The target is a GST N-terminal domain-containing protein from Alphaproteobacteria.

Target sequence: MNKPILYSFRRCPYAMRARIFIKLCEIEVQLREVILRDIPQEMIAISPKATVPVLQLYEGTILEESLDIMDWAINNNDKFKLKKSKNDNIEIHNKILSIFDNNFKFHLDRYKYNSRYDSSDVVKSKEIHRDEALKNLYILEDQLDKNNSLWLFNNNPSFLDIAILPFIRQYRIADIKWFDEKMPYKNVHSWVMRFLEWDTFNQIMIKNKPWKKNDEPIYFGLN

Starting nanobody binder, numbered sequentially along the chain: EVQLVESGGGVVQPGGSLRLSCAASGFSVEGFDMSWVRQAPGKGPEWVSSIDDEDGFTYYADSVKGRFTISRDNSKNTLYLQMNSLRPEDTALYYCAREDHIGPGVMLKSSQGTLVTVSS

Folding the sequences together gives this model.
Amino acid sequence: MNKPILYSFRRCPYAMRARIFIKLCEIEVQLREVILRDIPQEMIAISPKATVPVLQLYEGTILEESLDIMDWAINNNDKFKLKKSKNDNIEIHNKILSIFDNNFKFHLDRYKYNSRYDSSDVVKSKEIHRDEALKNLYILEDQLDKNNSLWLFNNNPSFLDIAILPFIRQYRIADIKWFDEKMPYKNVHSWVMRFLEWDTFNQIMIKNKPWKKNDEPIYFGLN
Amino acid sequence: EVQLVESGGGVVQPGGSLRLSCAASGFSVEGFDMSWVRQAPGKGPEWVSSIDDEDGFTYYADSVKGRFTISRDNSKNTLYLQMNSLRPEDTALYYCAREDHIGPGVMLKSSQGTLVTVSS
């Protein structure tokens, strides 16, 4: 029986989006762990842009964007009503997602990986990028406060929570002490810690050996 | 300012051992994937070994597996490469690098590296 094939890098925030939704929707896939410095030719052959995640469906469809993989997963099996939650909140969902896929991501990259951008016309200290990204976190703080909820919309994780939290995790990793002790948004902090303690998150972070051609398949997604 | 400074290279006979060091400043080595890369005369860069952020899982190129050991000391913010059973083919300029995860792997090379020469 042919299963979809997911190419994934364990710590990539985009790949985490895909793995979490595949797990929540209980869809079995073959998981191929990728090393970013040595991307398999089999992945490049089906996705020349060479970025993770990539999902190859058995009928030949290739999904190359994490958000498309999330949508595919909830269209196949949506046990937790994630589609309804997304649609009921679509305006704020689209607004927040746009901020975090664009302005937040721009500053996150320059905060965590500052040295990669040092030689360009855009030379700023990493703390400037930290503070610019911090401005975007206010909308999350406000959303969590006004709903008085554990997650962005209610007491269960939504599509939007999973689309954003992997990137906030990366923001925290850039300076854990500052994020845990100095970052002013208490609801955002609690929300991130809740994500990190969530059993599903820990399940998708289980390590697998980097995939090589002719390896035994590793399967992922079923409980 | 991010800096990586390698040391510990030298001349050694085949079968010998060396320990390379990479002192890092401007970031914490445990927060990033770290790698050793080597460049032999007249060849392009070759990945040697990596150690994961946080949990420290290690990876090796087939050509060095079983002979080289990557490690780090977070209290000294230093990455190490223990090289045993050295062969003439291991002769190269060795660099440590931080792996940035923005796209296809891009490594931050040191400005000088450390030369390892294996000769009889």

All structures and binding outcomes here are computed predictions, not measurements.

## Proline 104

The binder's P104 only grazes the target's A50 and T51. What happens when P104G removes its ring?

The mutant scores above the start and becomes the running best. G104 brushes the target's L36, and the binder's D100 gains a salt bridge to target R116. A more flexible backbone may help the loop settle.

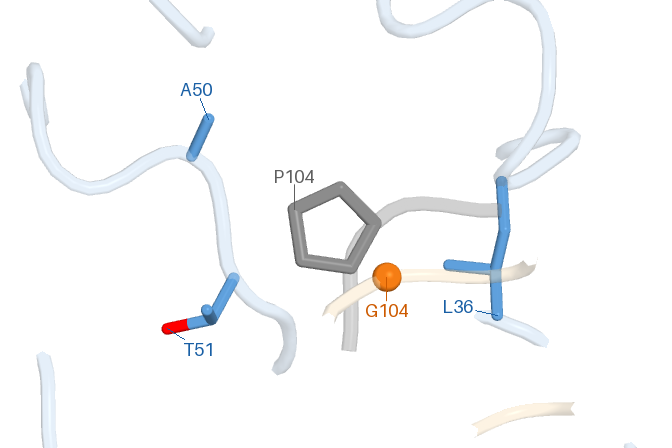
P104G beside L36, A50 and T51, with the old side chain gray, the new residue orange and the target's residues blue. Each close-up shows one of several predicted models, with close polar atoms joined by dashes; some don't hold up in repeat predictions, and the text doesn't count them.

## Positions 55 and 105

The binder's D55 forms a salt bridge with target R10, while G105 lightly touches target L36. How does D55E + G105F fare?

It ranks worse, so neither swap is kept. E55 preserves the bridge, but F105 finds no steady partner, and the binder's V106 loses contact with target R116. The bulky ring is the likelier culprit, though the swaps are not tested separately.

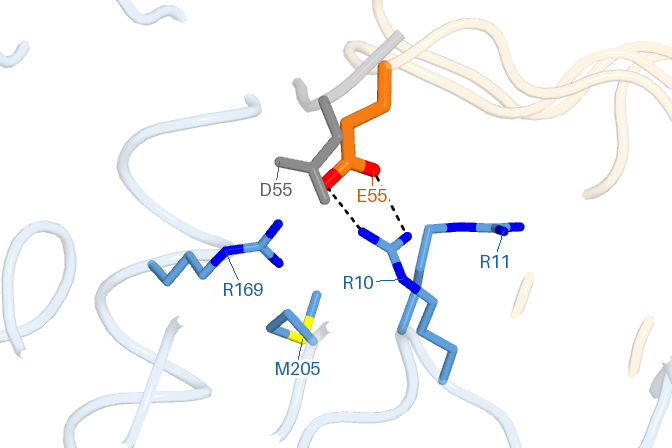
D55E with the target's R10, R11, R169 and M205.

## Positions 52 and 107

Binder D52 pairs with the target's R10 and R11, and M107 skims target R116. Does D52E + M107T make a difference?

Predicted affinity is about the same, and the running best stands. E52 keeps both salt bridges and adds one to target K207, while T107 rests against R116. Hydrogen bonds appear elsewhere, and binder V106 moves from target R116 to L36. Extra contacts need not add up to a predicted gain.

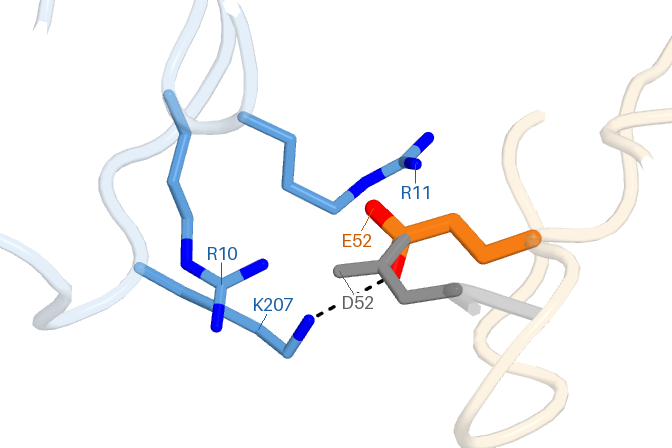
D52E with the target's R10, R11 and K207.

## Positions 100 and 101

The binder's D100 lies against target Y113 and R116, forming a salt bridge with the latter, and its neighbour H101 leans on target F9 and L36. What follows from D100Q + H101I?

The result is a large predicted loss. The mutant has no reliable placement on the target, so new contacts cannot be read. Losing the charge, the histidine ring or both may unseat this loop.

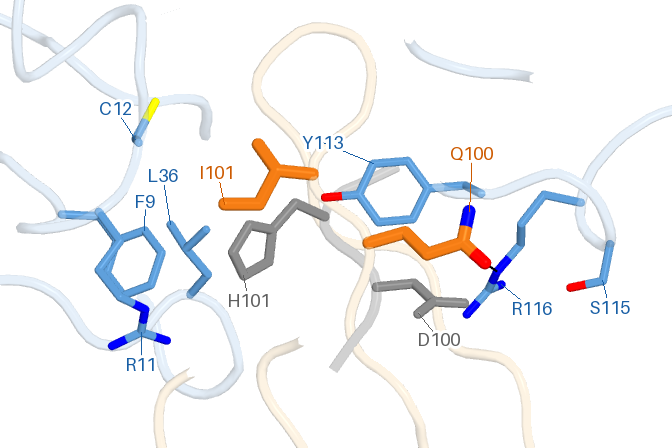
D100Q + H101I among target residues including F9, L36, Y113 and R116.

## Positions 32 and 52

Binder F32 sits against the target's K112 and Y113, while D52 engages target R10 and R11. F32E + D52Y trades a ring for an acid and an acid for a ring. Where does it rank?

It falls far below the running best, with no trustworthy binding geometry. Since glutamate appears tolerated at 52, removing the charge beside two arginines is a plausible cause, but the lost ring at 32 could matter just as much.

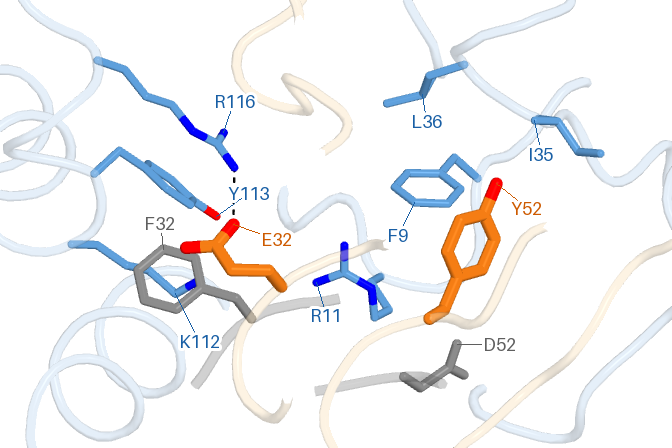
F32E + D52Y among target residues including R11, K112 and Y113.

## Positions 30 and 100

The binder's E30 touches target I176, and D100 meets target Y113 and R116. E30D + D100N shortens one acid and turns the other into an amide. How does the interface respond?

The modelled interface deteriorates sharply, and again no dependable pose emerges. Both mutants that neutralize D100 end this way, suggesting that its charge matters near R116, although each carries a second swap.

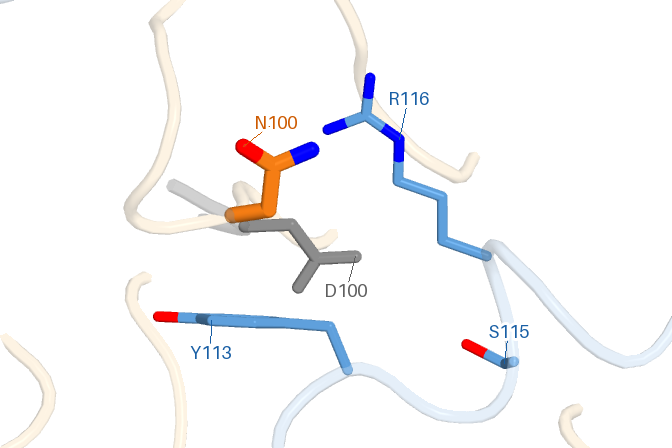
D100N with the target's Y113, S115 and R116.

## Phenylalanine 57

The ring of binder F57 rests on the target's R10 and K207. What does the polar swap F57Q do beside these charged residues?

Predicted affinity is lower, so F57 stays. Q57 retains K207 but loses R10, and contacts shift around binder positions 106 and 107. Arginine and lysine have long hydrocarbon stems, which a broad ring probably covers better than an amide does.

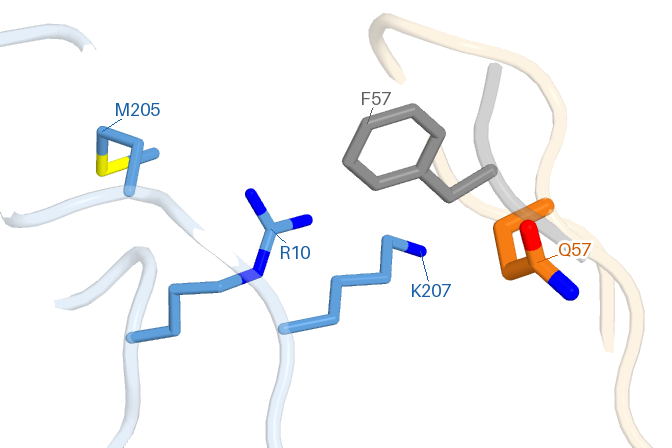
F57Q with the target's R10, M205 and K207.

## Positions 106 and 107

Binder V106 presses against target R116, which M107 only just reaches. Which way does V106L + M107T move the ranking?

The mutant scores below the running best. L106 lies against target L36 and R37, and T107 contacts R116 and hydrogen-bonds to it, but binder D100 loses its packing there. Because M107T appears earlier in a neutral pair, suspicion leans toward leucine, without proof.

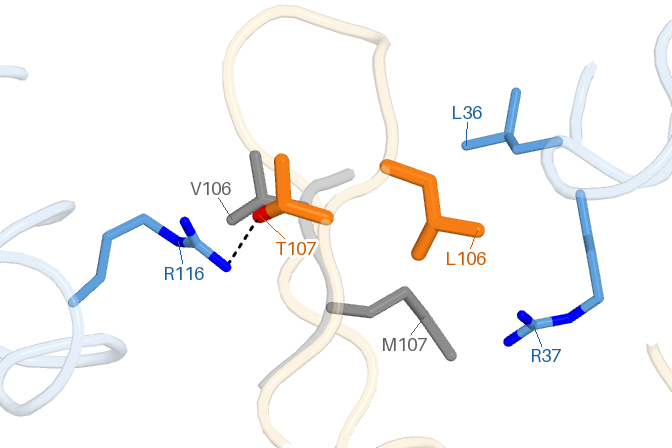
V106L + M107T with the target's L36, R37 and R116, the old binder overlaid on the new pose.

## Positions 53 and 107

The binder's D53 makes a salt bridge with target K112, and M107 still grazes target R116. D53G + M107I removes one side chain and gives the other a branch. What would you expect?

This is a large predicted gain, and both swaps join P104G in the running best. G53 scarcely meets target R11, but binder E54 now lies against that arginine and forms a salt bridge with it. I107 settles on R116, and binder G104 makes a backbone hydrogen bond with target V52, although some packing on target S115, R116 and Y117 is lost. Glycine may free its neighbour to reach R11, while isoleucine may suit the stem of R116. The credit belongs to the pair.

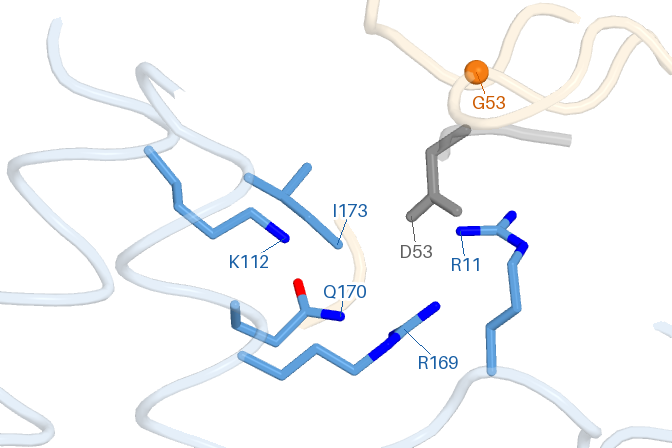
D53G among target residues including R11, K112 and R169.

## Glycine 105

In the new running best, binder G105 brushes the target's L36, A50 and T51. What comes of adding a hydrophobic side chain with G105L?

The mutant ranks far worse. L105 makes no lasting contact, and the backbone bond from binder G104 to target V52 disappears, along with some packing on target R37 and D38. Taken with the earlier phenylalanine, this suggests that the loop cannot lie properly with bulk at 105.

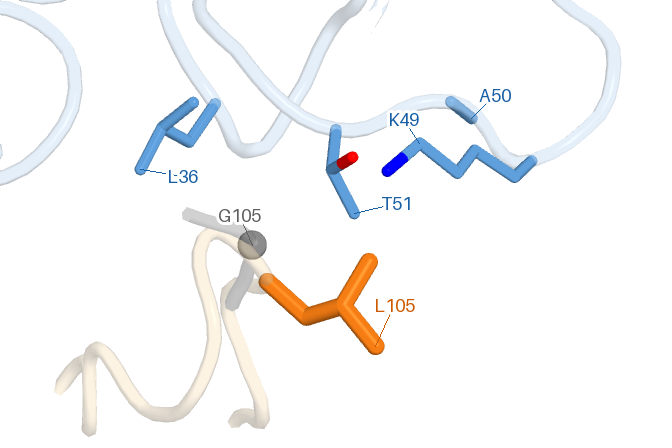
G105L with the target's L36, K49, A50 and T51.

## Glutamate 54

Binder E54 forms salt bridges with target R11 and R169 and also touches I173. E54Q keeps the shape and removes the charge. How does it compare?

Predicted affinity is much lower. Q54 still rests on R11, but both bridges and the I173 contact are gone. As a lone swap of similar size, it argues strongly that the charge matters.

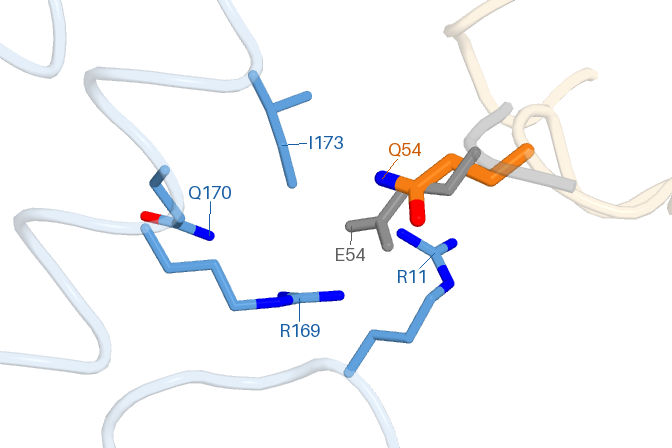
E54Q with the target's R11, R169, Q170 and I173.

## Glycine 103

The binder's G103 has only glancing contact with target Y14 and T51. What does a single methyl group, G103A, change?

It brings a large predicted loss. A103 still skims T51 but no longer Y14, and binder V2 regains a contact with target S115. These small shifts do not explain the result. Perhaps the loop needs a backbone shape that glycine adopts more easily.

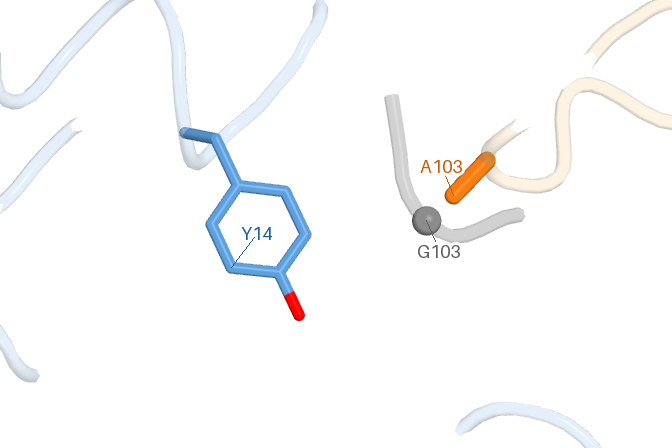
G103A beside the target's Y14.

## Positions 106 and 107 in a new setting

Binder V106 now lies on target L36 and R37, and I107 on target R116. How does V106L + I107T do here?

It scores far below the running best. L106 keeps the same partners and T107 adds a hydrogen bond to R116, while binder E54 loses its contact with target I173. The contacts say little about so large a drop, but leucine with threonine is disfavored in both settings.

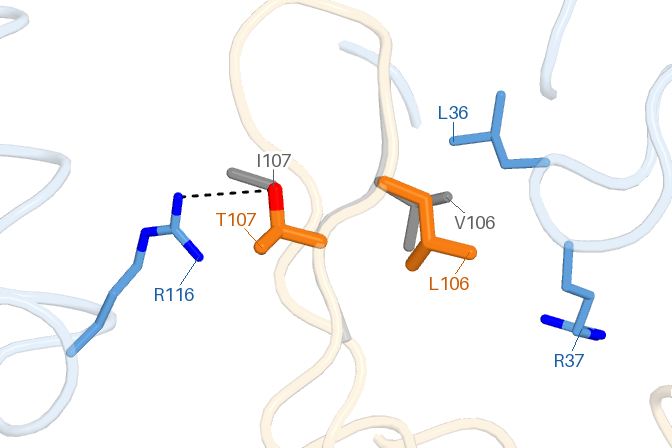
V106L + I107T with the target's L36, R37 and R116.

## Valine 106

With binder V106 against target L36 and R37, what happens when V106Y alone offers them an aromatic ring?

The modelled interface deteriorates greatly, and valine stays. Y106 touches both residues, and binder E99 gains a salt bridge to R37. However, binder W47 comes away from target I35 and D38, and binder L108 from R37. A larger residue probably disturbs the surrounding fit, which agrees with both leucine mutants.

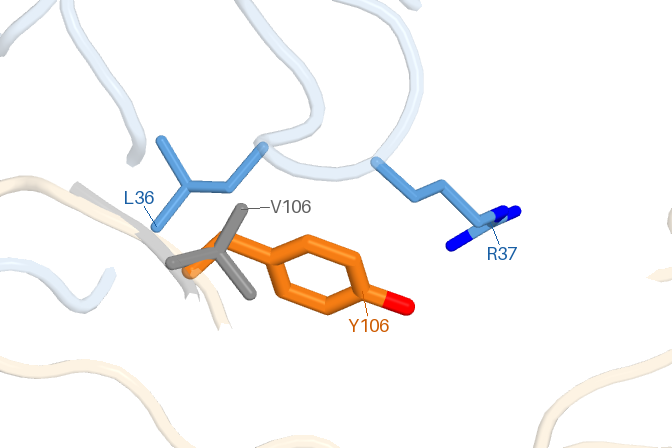
V106Y with the target's L36 and R37.

## What the target wants

The best design overall carries D53G + P104G + M107I. It ranks far better than the start, with moderate confidence in its predicted interface.

Final sequence: EVQLVESGGGVVQPGGSLRLSCAASGFSVEGFDMSWVRQAPGKGPEWVSSIDGEDGFTYYADSVKGRFTISRDNSKNTLYLQMNSLRPEDTALYYCAREDHIGGGVILKSSQGTLVTVSS

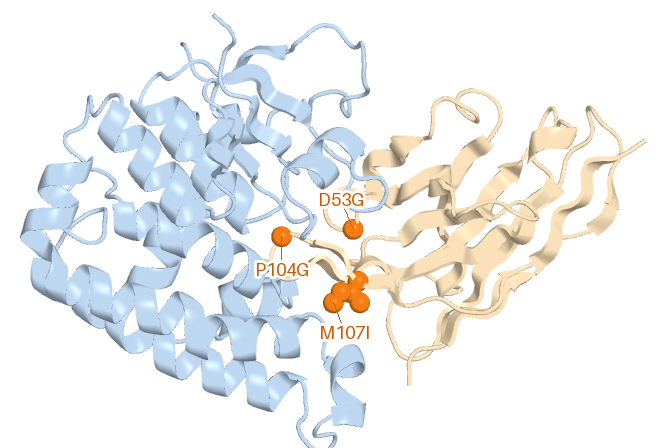
The final complex, with the target pale blue, the binder pale orange and the side chains that differ from the start as orange spheres.

The predictions favor well-placed acids against this positively charged surface: binder D33, D52 and E54 around target R11, with E54 also reaching R169, and binder D55 beside target K207. The evidence is clearest for E54, whereas the acid at 53 is dispensable.

They also favor rings and compact hydrophobic side chains for packing. The binder's F57 covers target K207, its W47 covers target I35, R37 and D38, and its H101 meets target F9 and L36. Binder F32, D100, I102 and I107 gather around target Y113 and R116, while a small valine at 106 suits target L36 and R37. Glycines at binder positions 103 to 105 seem to let the backbone itself reach target V52.

The predictions argue against neutralizing E54 and probably D100, replacing the ring at 57 with an amide, and enlarging the residues at 103, 105 or 106.